# Fitting a minibinder to a prohead protease

Our target was a prohead protease from a bacterial source, possibly just one domain of it.

Target sequence: MNIKQHLLNTLKTDSVLNLTGDKKVHFIHANNPIAPYIEYMVISETGAEYSEGKENYTKYTVQVDIFSLGNYSELENEIKSVLINAGYCRDQAIDLYENKTGLYHKVMRFNISLPY

Starting minibinder, 93 residues: GVKFEDVISFIAIVIHYLRYYAKTEEGKKEYKRLIKAYFELLEANLSGKVSKKEIRQIIIKYIKDLLEYIKKHGGASPERVKKLEKYLKELEN

Predicted complex (target, then binder):
């Protein structure tokens, strides 16, 4: 299973979807989304991890974005929960606000090592 | 050096908000081309078959195209334009 599908399957759960405005998880280009909404993407493949002299794992960096007109704490916490439970580790996060749209925007980066 | 991950992540922020400013049919068409090119950049970067030197050149071209789009159609603050220009300068060095 590739990393894009792994991330999608991890996010696409009832507990996450029920907290969104459109019951969807969007790959980087949400088409007519309804806030609060989620975009995700895979940023990079970095390094290979070895154990006992052979390559077993690839490390991926991914990003999950929340766009909301209001409070998004419950959605943020649920996304972090499902990702952490699936083996993702938090990397960094940034809070933004876009005046013209009135959107609060949480940018969250995670990484995960997956076997070949 | 500049991390490709930071540049790619910032580009995503910029292109997300461009959608709210594309008013003409030409602007909408050009925006869709930018989105497709961004998908292609991500796929190239993930493939492991394209060298870091080649990925750097793809990112450079993308930022130049993105800046031209913004010049023609707007949709990014001066701060975002300056940051794109800073990344471009760093990548070309």
């Amino acid at each position: 299973m590739n990393i894009k599908q792994h991330l999608l399957n991890t996010l696409k759960t009832d507990s996450v979807l029920n907290l969104t405005g459109d019951k969807k998880v969007h790959f980087i280009h949400a088409n007519n989304p309804i806030a609060p909404y989620i975009e995700y993407m895979v940023i990079s493949e970095t390094g290979a991890e070895y154990s006992e002299g052979k390559e077993n794992y690839t490390k991926y960096t991914v990003q999950v974005d929340i766009f909301s007109l209001g409070n998004y704490s419950e959605l943020e916490n649920e996304i972090k929960s499902v990702l952490i439970n699936a083996g993702y580790c938090r990397d960094q996060a940034i809070d933004l606000y876009e005046n013209k749209t009135g959107l609060y925007h949480k940018v969250m980066r995670f990484n995960i090592s997956l076997p070949y | 050096g500049v991390k490709f991950e930071d540049v790619i992540s910032f580009i995503a922020i910029v292109i997300h908000y461009l959608r709210y400013y594309a008013k003409t049919e030409e602007g909408k068409k050009e925006y869709k081309r930018l989105i497709k090119a961004y998908f292609e950049l991500l796929e190239a970067n993930l493939s492991g078959k394209v060298s870091k030197k080649e990925i750097r050149q793809i990112i450079i071209k993308y930022i130049k195209d993105l800046l031209e789009y913004i010049k023609k159609h707007g949709g990014a603050s001066p701060e975002r334009v300056k940051k794109l220009e800073k990344y471009l300068k760093e990548l070309e060095n």

The site was a sheet of strands bordered by loops, where the target's hydrophobic Met41, Ile43, Phe67 and Leu96 lay among charged Glu39, Asp65, Glu98 and Arg109. The binder met it mainly with its first two helices.

A script chose the mutations, making each candidate from the best design so far, the incumbent. All structures and binding changes were computational predictions, not observations.

## The sheet and its bordering loops

We began with H16K+G27Q+F39E+H73Y. On binder helix 1, His16 had hydrogen-bonded to target Tyr37 and Glu39 and touched Phe67. Binder Phe39 had rested on target Ile28, while Gly27 and His73 had no lasting contact. The mutations rendered the binder more potent in the prediction, and it became the incumbent.

Lys16 formed salt bridges with target Glu39 and Asp65 and bonded to the Ile28 backbone. The binder's own Glu39 stayed against target Ile28, and its Glu43 gained a salt bridge to target Lys4. A positive charge between two carboxylates plausibly helped, although four changes arrived together.

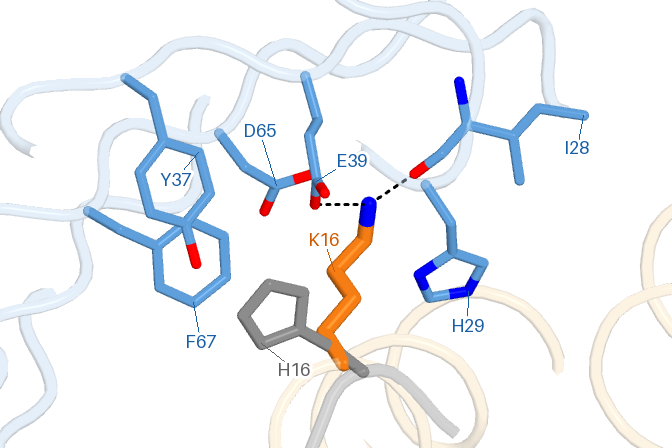
H16K, with the old side chain gray, the new one orange, and target residues including Ile28, Glu39 and Asp65 blue. The close-ups each come from a single predicted structure, whose polar contacts are dashed; some don't hold up in repeat predictions, and the text doesn't count them.

Next came E5L+Y20L+Y21V+L46R. Binder Glu5 had hydrogen-bonded to target Ser44 and Thr61, the two loop tyrosines to target Tyr37 and Glu98, and Leu46 had covered target Val42, Ser44 and Glu45. For this variant, predicted affinity declined sharply. No reliable binding arrangement emerged, perhaps because so many hydrogen-bonding groups vanished at once.

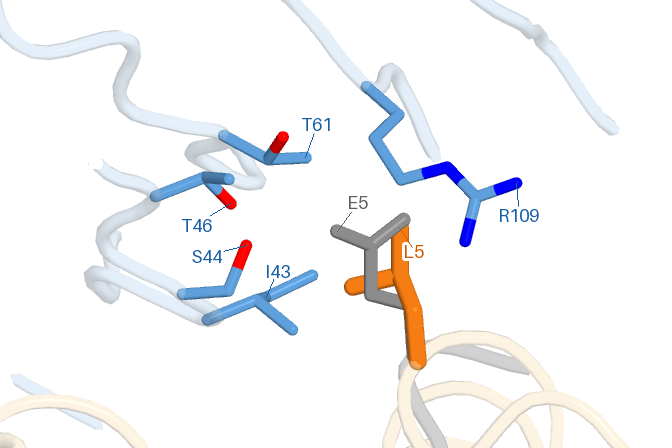
E5L beside target Ile43, Ser44 and Thr61.

In S9M+Y21N+Y31S+L46K, binder Ser9 had bonded to target Gln63 and Tyr31 had grazed target His29. Tyr21 had leaned on target Lys100, and Leu46 on the Val42 strand. In silico, affinity fell steeply. The binder could not be placed with confidence, so no single cause stood out.

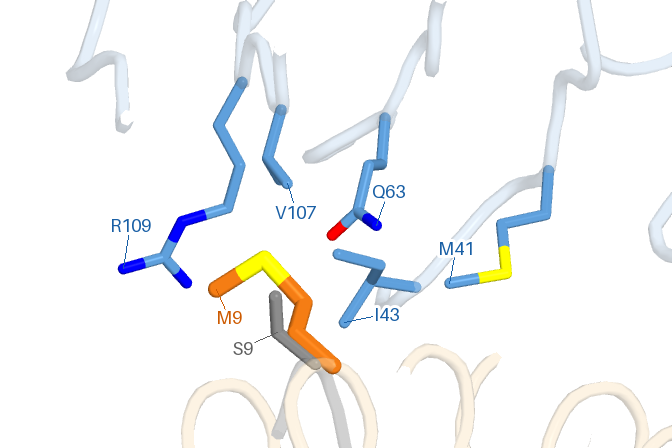
S9M, laid onto the earlier design's pose, near target Met41, Gln63 and Arg109.

I15L+K16H+Y17Q+E39F restored two starting residues, replacing the salt-bridged Lys16 and the glutamate beside target Ile28. Binder Tyr17 had lain against target Phe67, Glu98, Leu103 and His105, while Ile15 had no steady partner. Here predicted binding dropped heavily, leaving no trustworthy complex. Removing the lysine's charge may have contributed.

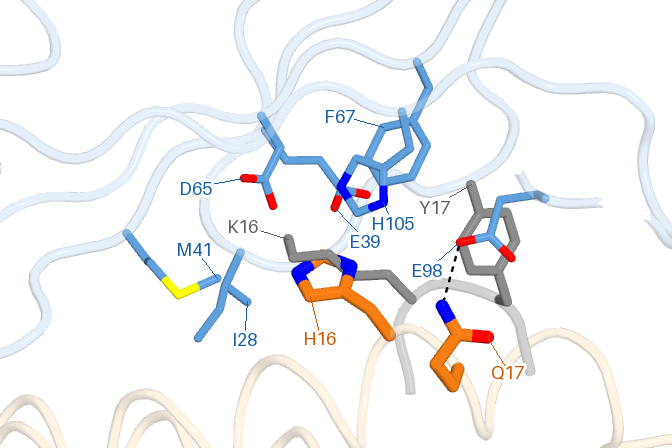
K16H and Y17Q near target Glu39, Asp65, Phe67 and Glu98.

## Along the binder's first two helices

R33E reversed a charge on helix 2, where Arg33 had no regular contact with the target. This candidate was predicted to bind about as well as the incumbent, which stayed. Glu33 found no partner either, probably explaining the indifference.

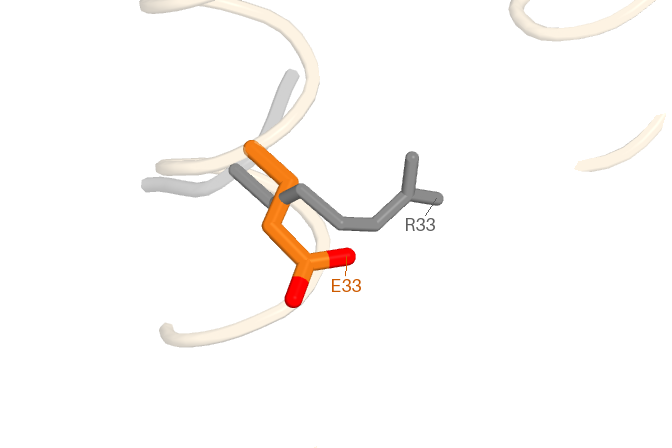
R33E, with no target residue near enough to draw.

Then came D6E+I8V+Y17W+Y31D. Binder Asp6 had paired with target Arg109, while Ile8, Tyr17 and Tyr31 had met the target's Ile43, its Phe67 patch and, faintly, its His29. So altered, the binder was expected to bind less readily. Trp17 added a hydrogen bond to target His105, but Glu6 lost the salt bridge and Val8 scarcely reached Ile43. Those losses may have outweighed the gain.

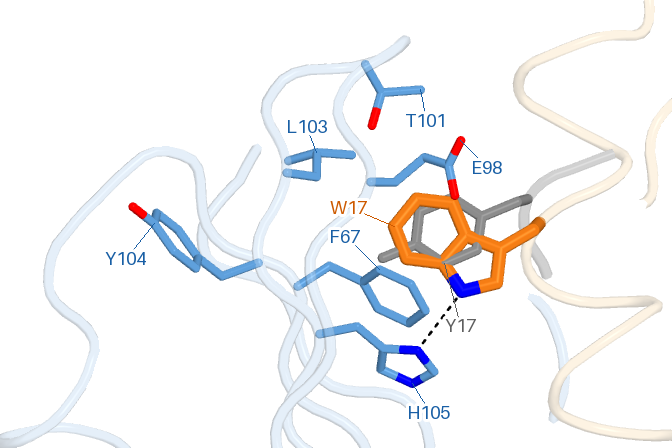
Y17W beside target Phe67, Glu98, Thr101 and His105.

N45Q lengthened a helix 2 side chain that had hydrogen-bonded to the backbone of target Ile43. It rendered the modelled binder far less potent. Gln45 lay against target Ser44 instead, and binder Glu43 lost its bridge to target Lys4. The longer side chain may have fitted poorly so close to the strand.

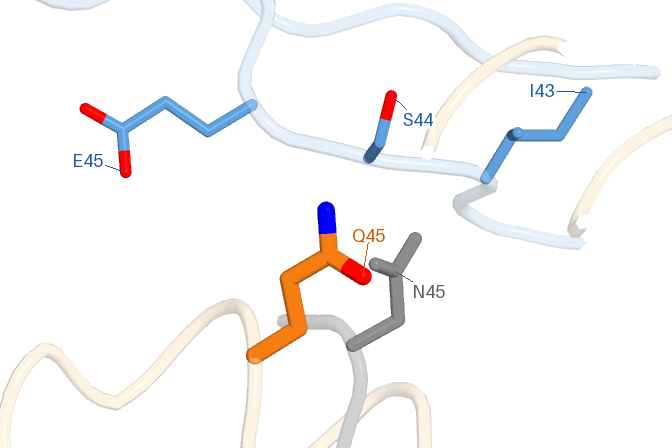
N45Q beside target Ile43, Ser44 and Glu45.

K16I+Y21N+E43I+L46F replaced the binder's salt-bridge partners for target Glu39, Asp65 and Lys4, along with residues touching target Lys100 and Val42. For this candidate, computed affinity declined greatly, and no dependable pose appeared. Putting hydrocarbon opposite charged groups was a plausible cost.

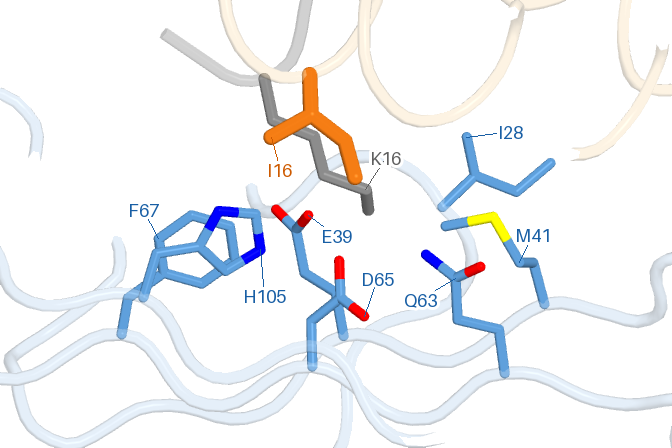
K16I near target Glu39, Asp65 and Phe67.

With S9E+A12L+R19K+L46F, the old partners on the target were Gln63 for Ser9, Met41 for Ala12, Glu39 and the Ala30 backbone for Arg19, and the Val42 strand for Leu46. In silico, affinity was much lower. The placement was uncertain, so crowding by larger side chains remained only a guess.

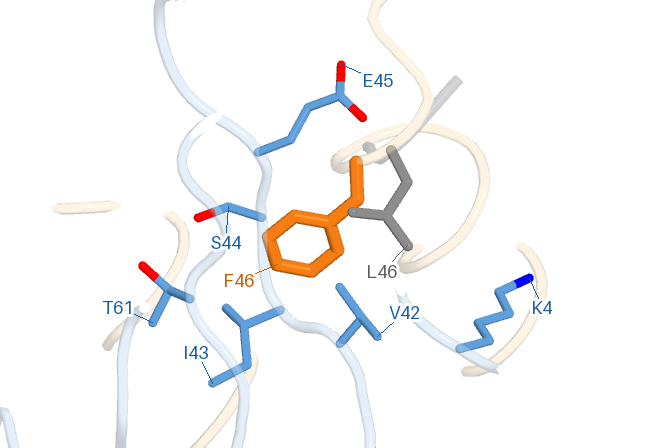
L46F, laid onto the earlier design's pose, near target Lys4, Val42 and Glu45.

## Helix 1 and the target's acidic residues

Y17S removed the ring that had rested on target Phe67, Glu98, Leu103 and His105. Here predicted binding rose greatly, and the candidate became the incumbent. Ser17 hydrogen-bonded to target Glu98, and binder Arg19 gained a bond to target Tyr37. A small polar group apparently suited this partly charged spot, perhaps letting the helix settle better despite touching less.

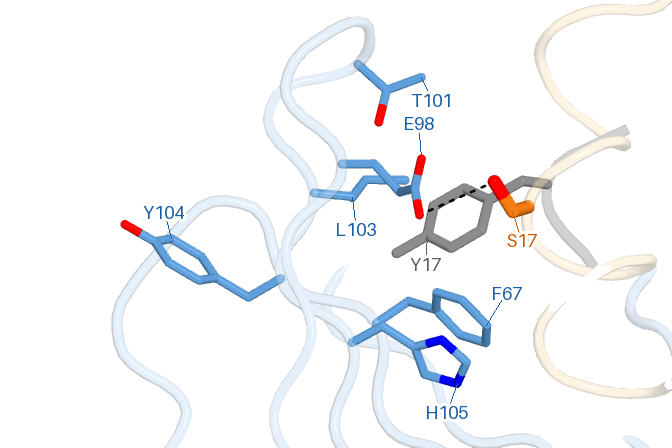
Y17S beside target Phe67, Glu98, Leu103 and His105.

K16H, now alone, exchanged the lysine that bridged target Glu39 and Asp65. The variant was predicted to be a far worse binder than the incumbent. His16 still bonded to target Glu39 and the Ile28 backbone, but both salt bridges disappeared. Histidine is shorter and mostly neutral, which suggested that charge and reach mattered here.

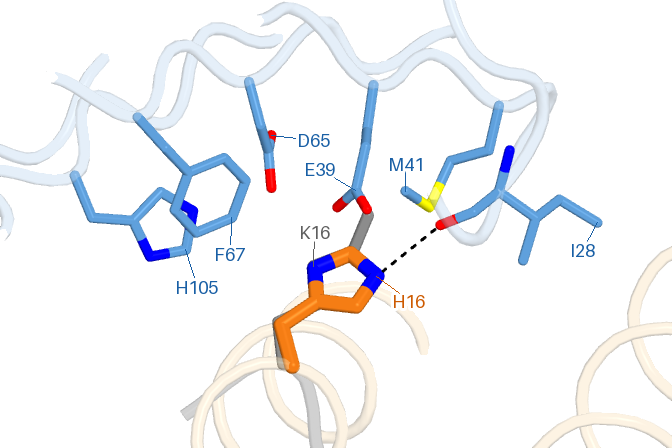
K16H near target Ile28, Glu39 and Asp65.

E5I+I13P+K16Q+R19F ran the length of helix 1. Binder Glu5 had bonded to target Ser44, Ile13 had covered target Leu96 and Val107, and Lys16 and Arg19 had shared target Glu39. This binder was expected to bind far less readily, with no convincing pose. Proline may have disrupted the helix, and two positive charges were gone too.

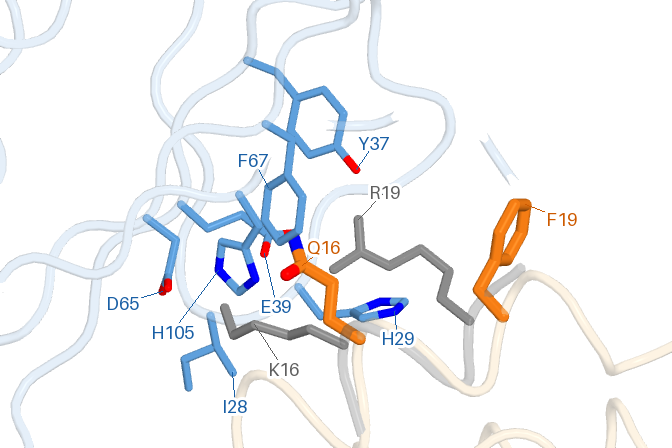
K16Q and R19F, laid onto the earlier design's pose, near target Tyr37, Glu39 and Asp65.

I15L changed the branching of a helix 1 residue with no steady target contact. It rendered the binder more potent in the model and was carried forward. Leu15 made no lasting contact either, and binder Lys16 lost its packing against target Asp65 while keeping the salt bridge. The contacts did not explain the gain, though leucine generally favors helices more than isoleucine does.

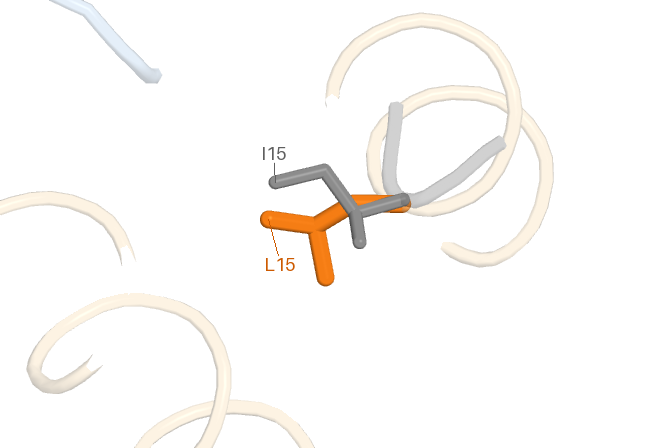
I15L, with no target residue within drawing distance.

## The target's strands and the binder's outer contacts

I8Y put a ring where binder Ile8 had rested on target Ile43. For this variant, predicted affinity declined. Tyr8 kept that contact, but binder Glu5 lost its own with Ile43, and Arg19 let go of target Tyr37. The extra bulk may have nudged the helix.

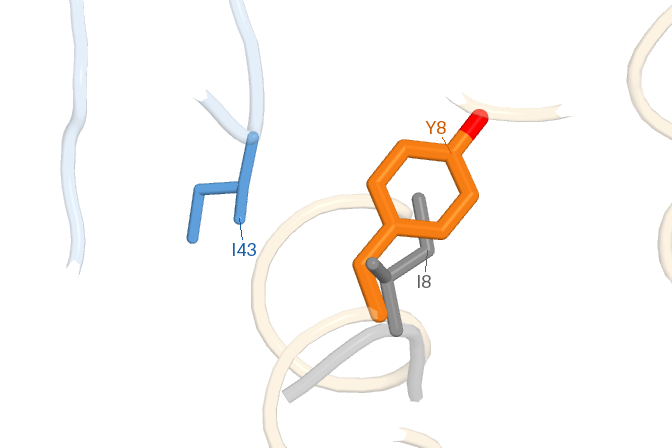
I8Y beside target Ile43.

I8S+S9K+I13M+I35V altered, in order, the residues meeting target Ile43, Gln63, the Leu96 and Val107 pair, and His29. In silico, affinity dropped sharply, and no credible complex formed. Thinner hydrophobic contact, or a lysine near target Arg109, could have contributed.

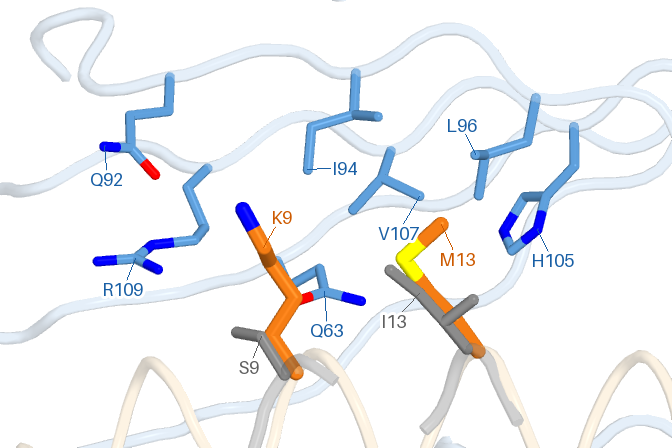
S9K and I13M, laid onto the earlier design's pose, near target Gln63, Leu96 and Arg109.

R80I took us to binder helix 4, where Arg80 had formed a salt bridge with target Glu98. Here modelled binding fell steeply. Ile80 had no steady partner, and distant binder Glu5 lost its packing on the sheet. That bridge may have helped position the whole binder.

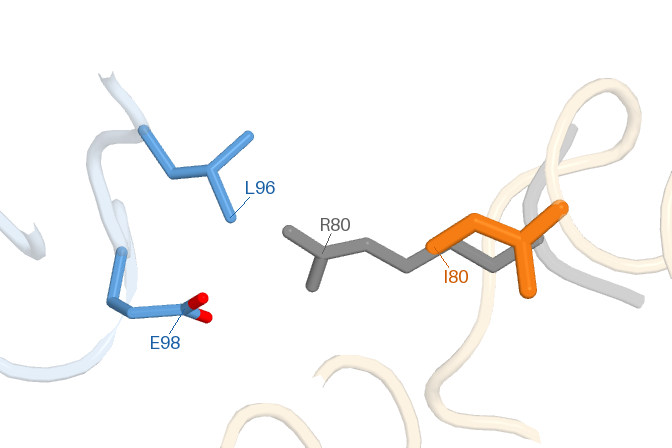
R80I near target Leu96 and Glu98.

In E5Q+S9E+R19E+I35T, binder Glu5 had bonded to target Ser44 and Thr61, Ser9 to target Gln63, and Arg19 to target His29, Tyr37 and Glu39. Ile35 had also touched His29. The candidate was predicted to bind far worse than the incumbent.

Glu9 paired with target Arg109, but binder Asp6 lost that partner, Ile13 left its hydrophobic patch and Gln5 only brushed the sheet. Glu19 sat close to target Glu39, so repulsion was one likely contributor.

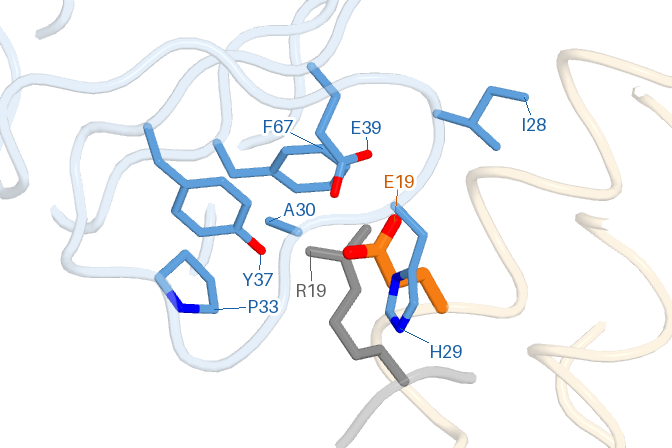
R19E near target His29, Tyr37 and Glu39.

N45I replaced the asparagine bonded to the backbone of target Ile43. The binder was expected to bind about as before, and the incumbent stayed. Ile45 merely skimmed the strand, while binder Leu46 gained contacts with target Lys4 and Tyr60. The hydrogen bond thus seemed dispensable, perhaps offset by that packing.

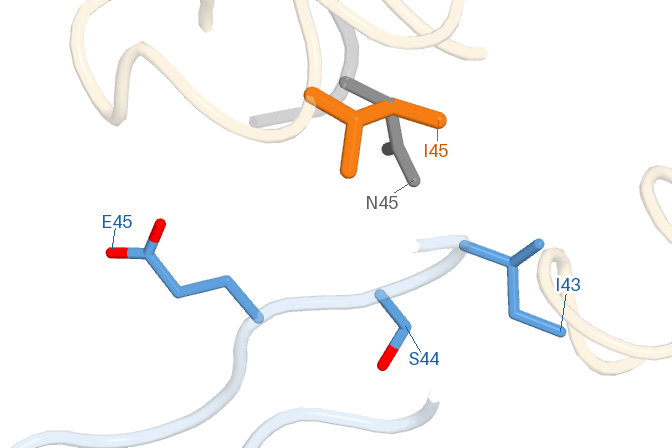
N45I beside target Ile43, Ser44 and Glu45.

N45F swapped that same backbone-bonding asparagine for an aromatic residue. It rendered the binder far less potent in the prediction. Phe45 lay against target Ser44, as glutamine had, and binder Glu5 lost its hold on target Thr61. Together, the substitutions suggested that length mattered more here than polarity.

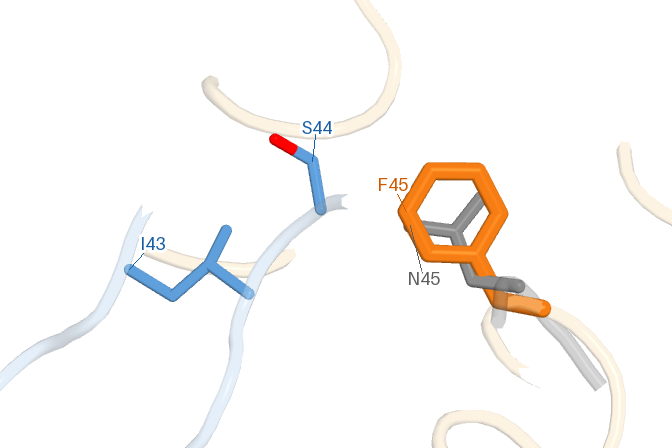
N45F beside target Ile43 and Ser44.

## The interface as a whole

The best design carried I15L+H16K+Y17S+G27Q+F39E+H73Y. It was predicted to bind far better than the start, with a confidently modelled interface.

Final sequence: GVKFEDVISFIAIVLKSLRYYAKTEEQKKEYKRLIKAYEELLEANLSGKVSKKEIRQIIIKYIKDLLEYIKKYGGASPERVKKLEKYLKELEN

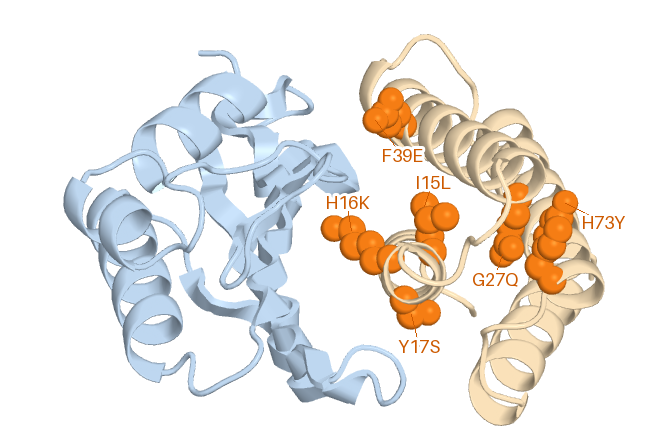
The final complex, with the target pale blue, the binder pale orange, and side chains that differ from the start as orange spheres.

So what did this target want? The predictions favored positive binder residues opposite its acids: Lys16 for target Glu39 and Asp65, Arg80 for target Glu98 and, on less direct evidence, Arg19 for target Glu39. They preferred a small polar serine at binder position 17, leucine at 15, isoleucine over tyrosine at 8, and a compact side chain at 45.

Other binder contacts persisted without being tested singly. Glu5, Ser9, Tyr20 and Tyr21 supplied hydrogen bonds, Asp6 and Glu43 met positive charges, and Ile13, Tyr38, Leu42 and Leu46 provided hydrophobic packing.

The predictions argued against replacing several working contacts at once, against long or aromatic side chains at binder position 45, and against giving up the positive charge at 16 or 80.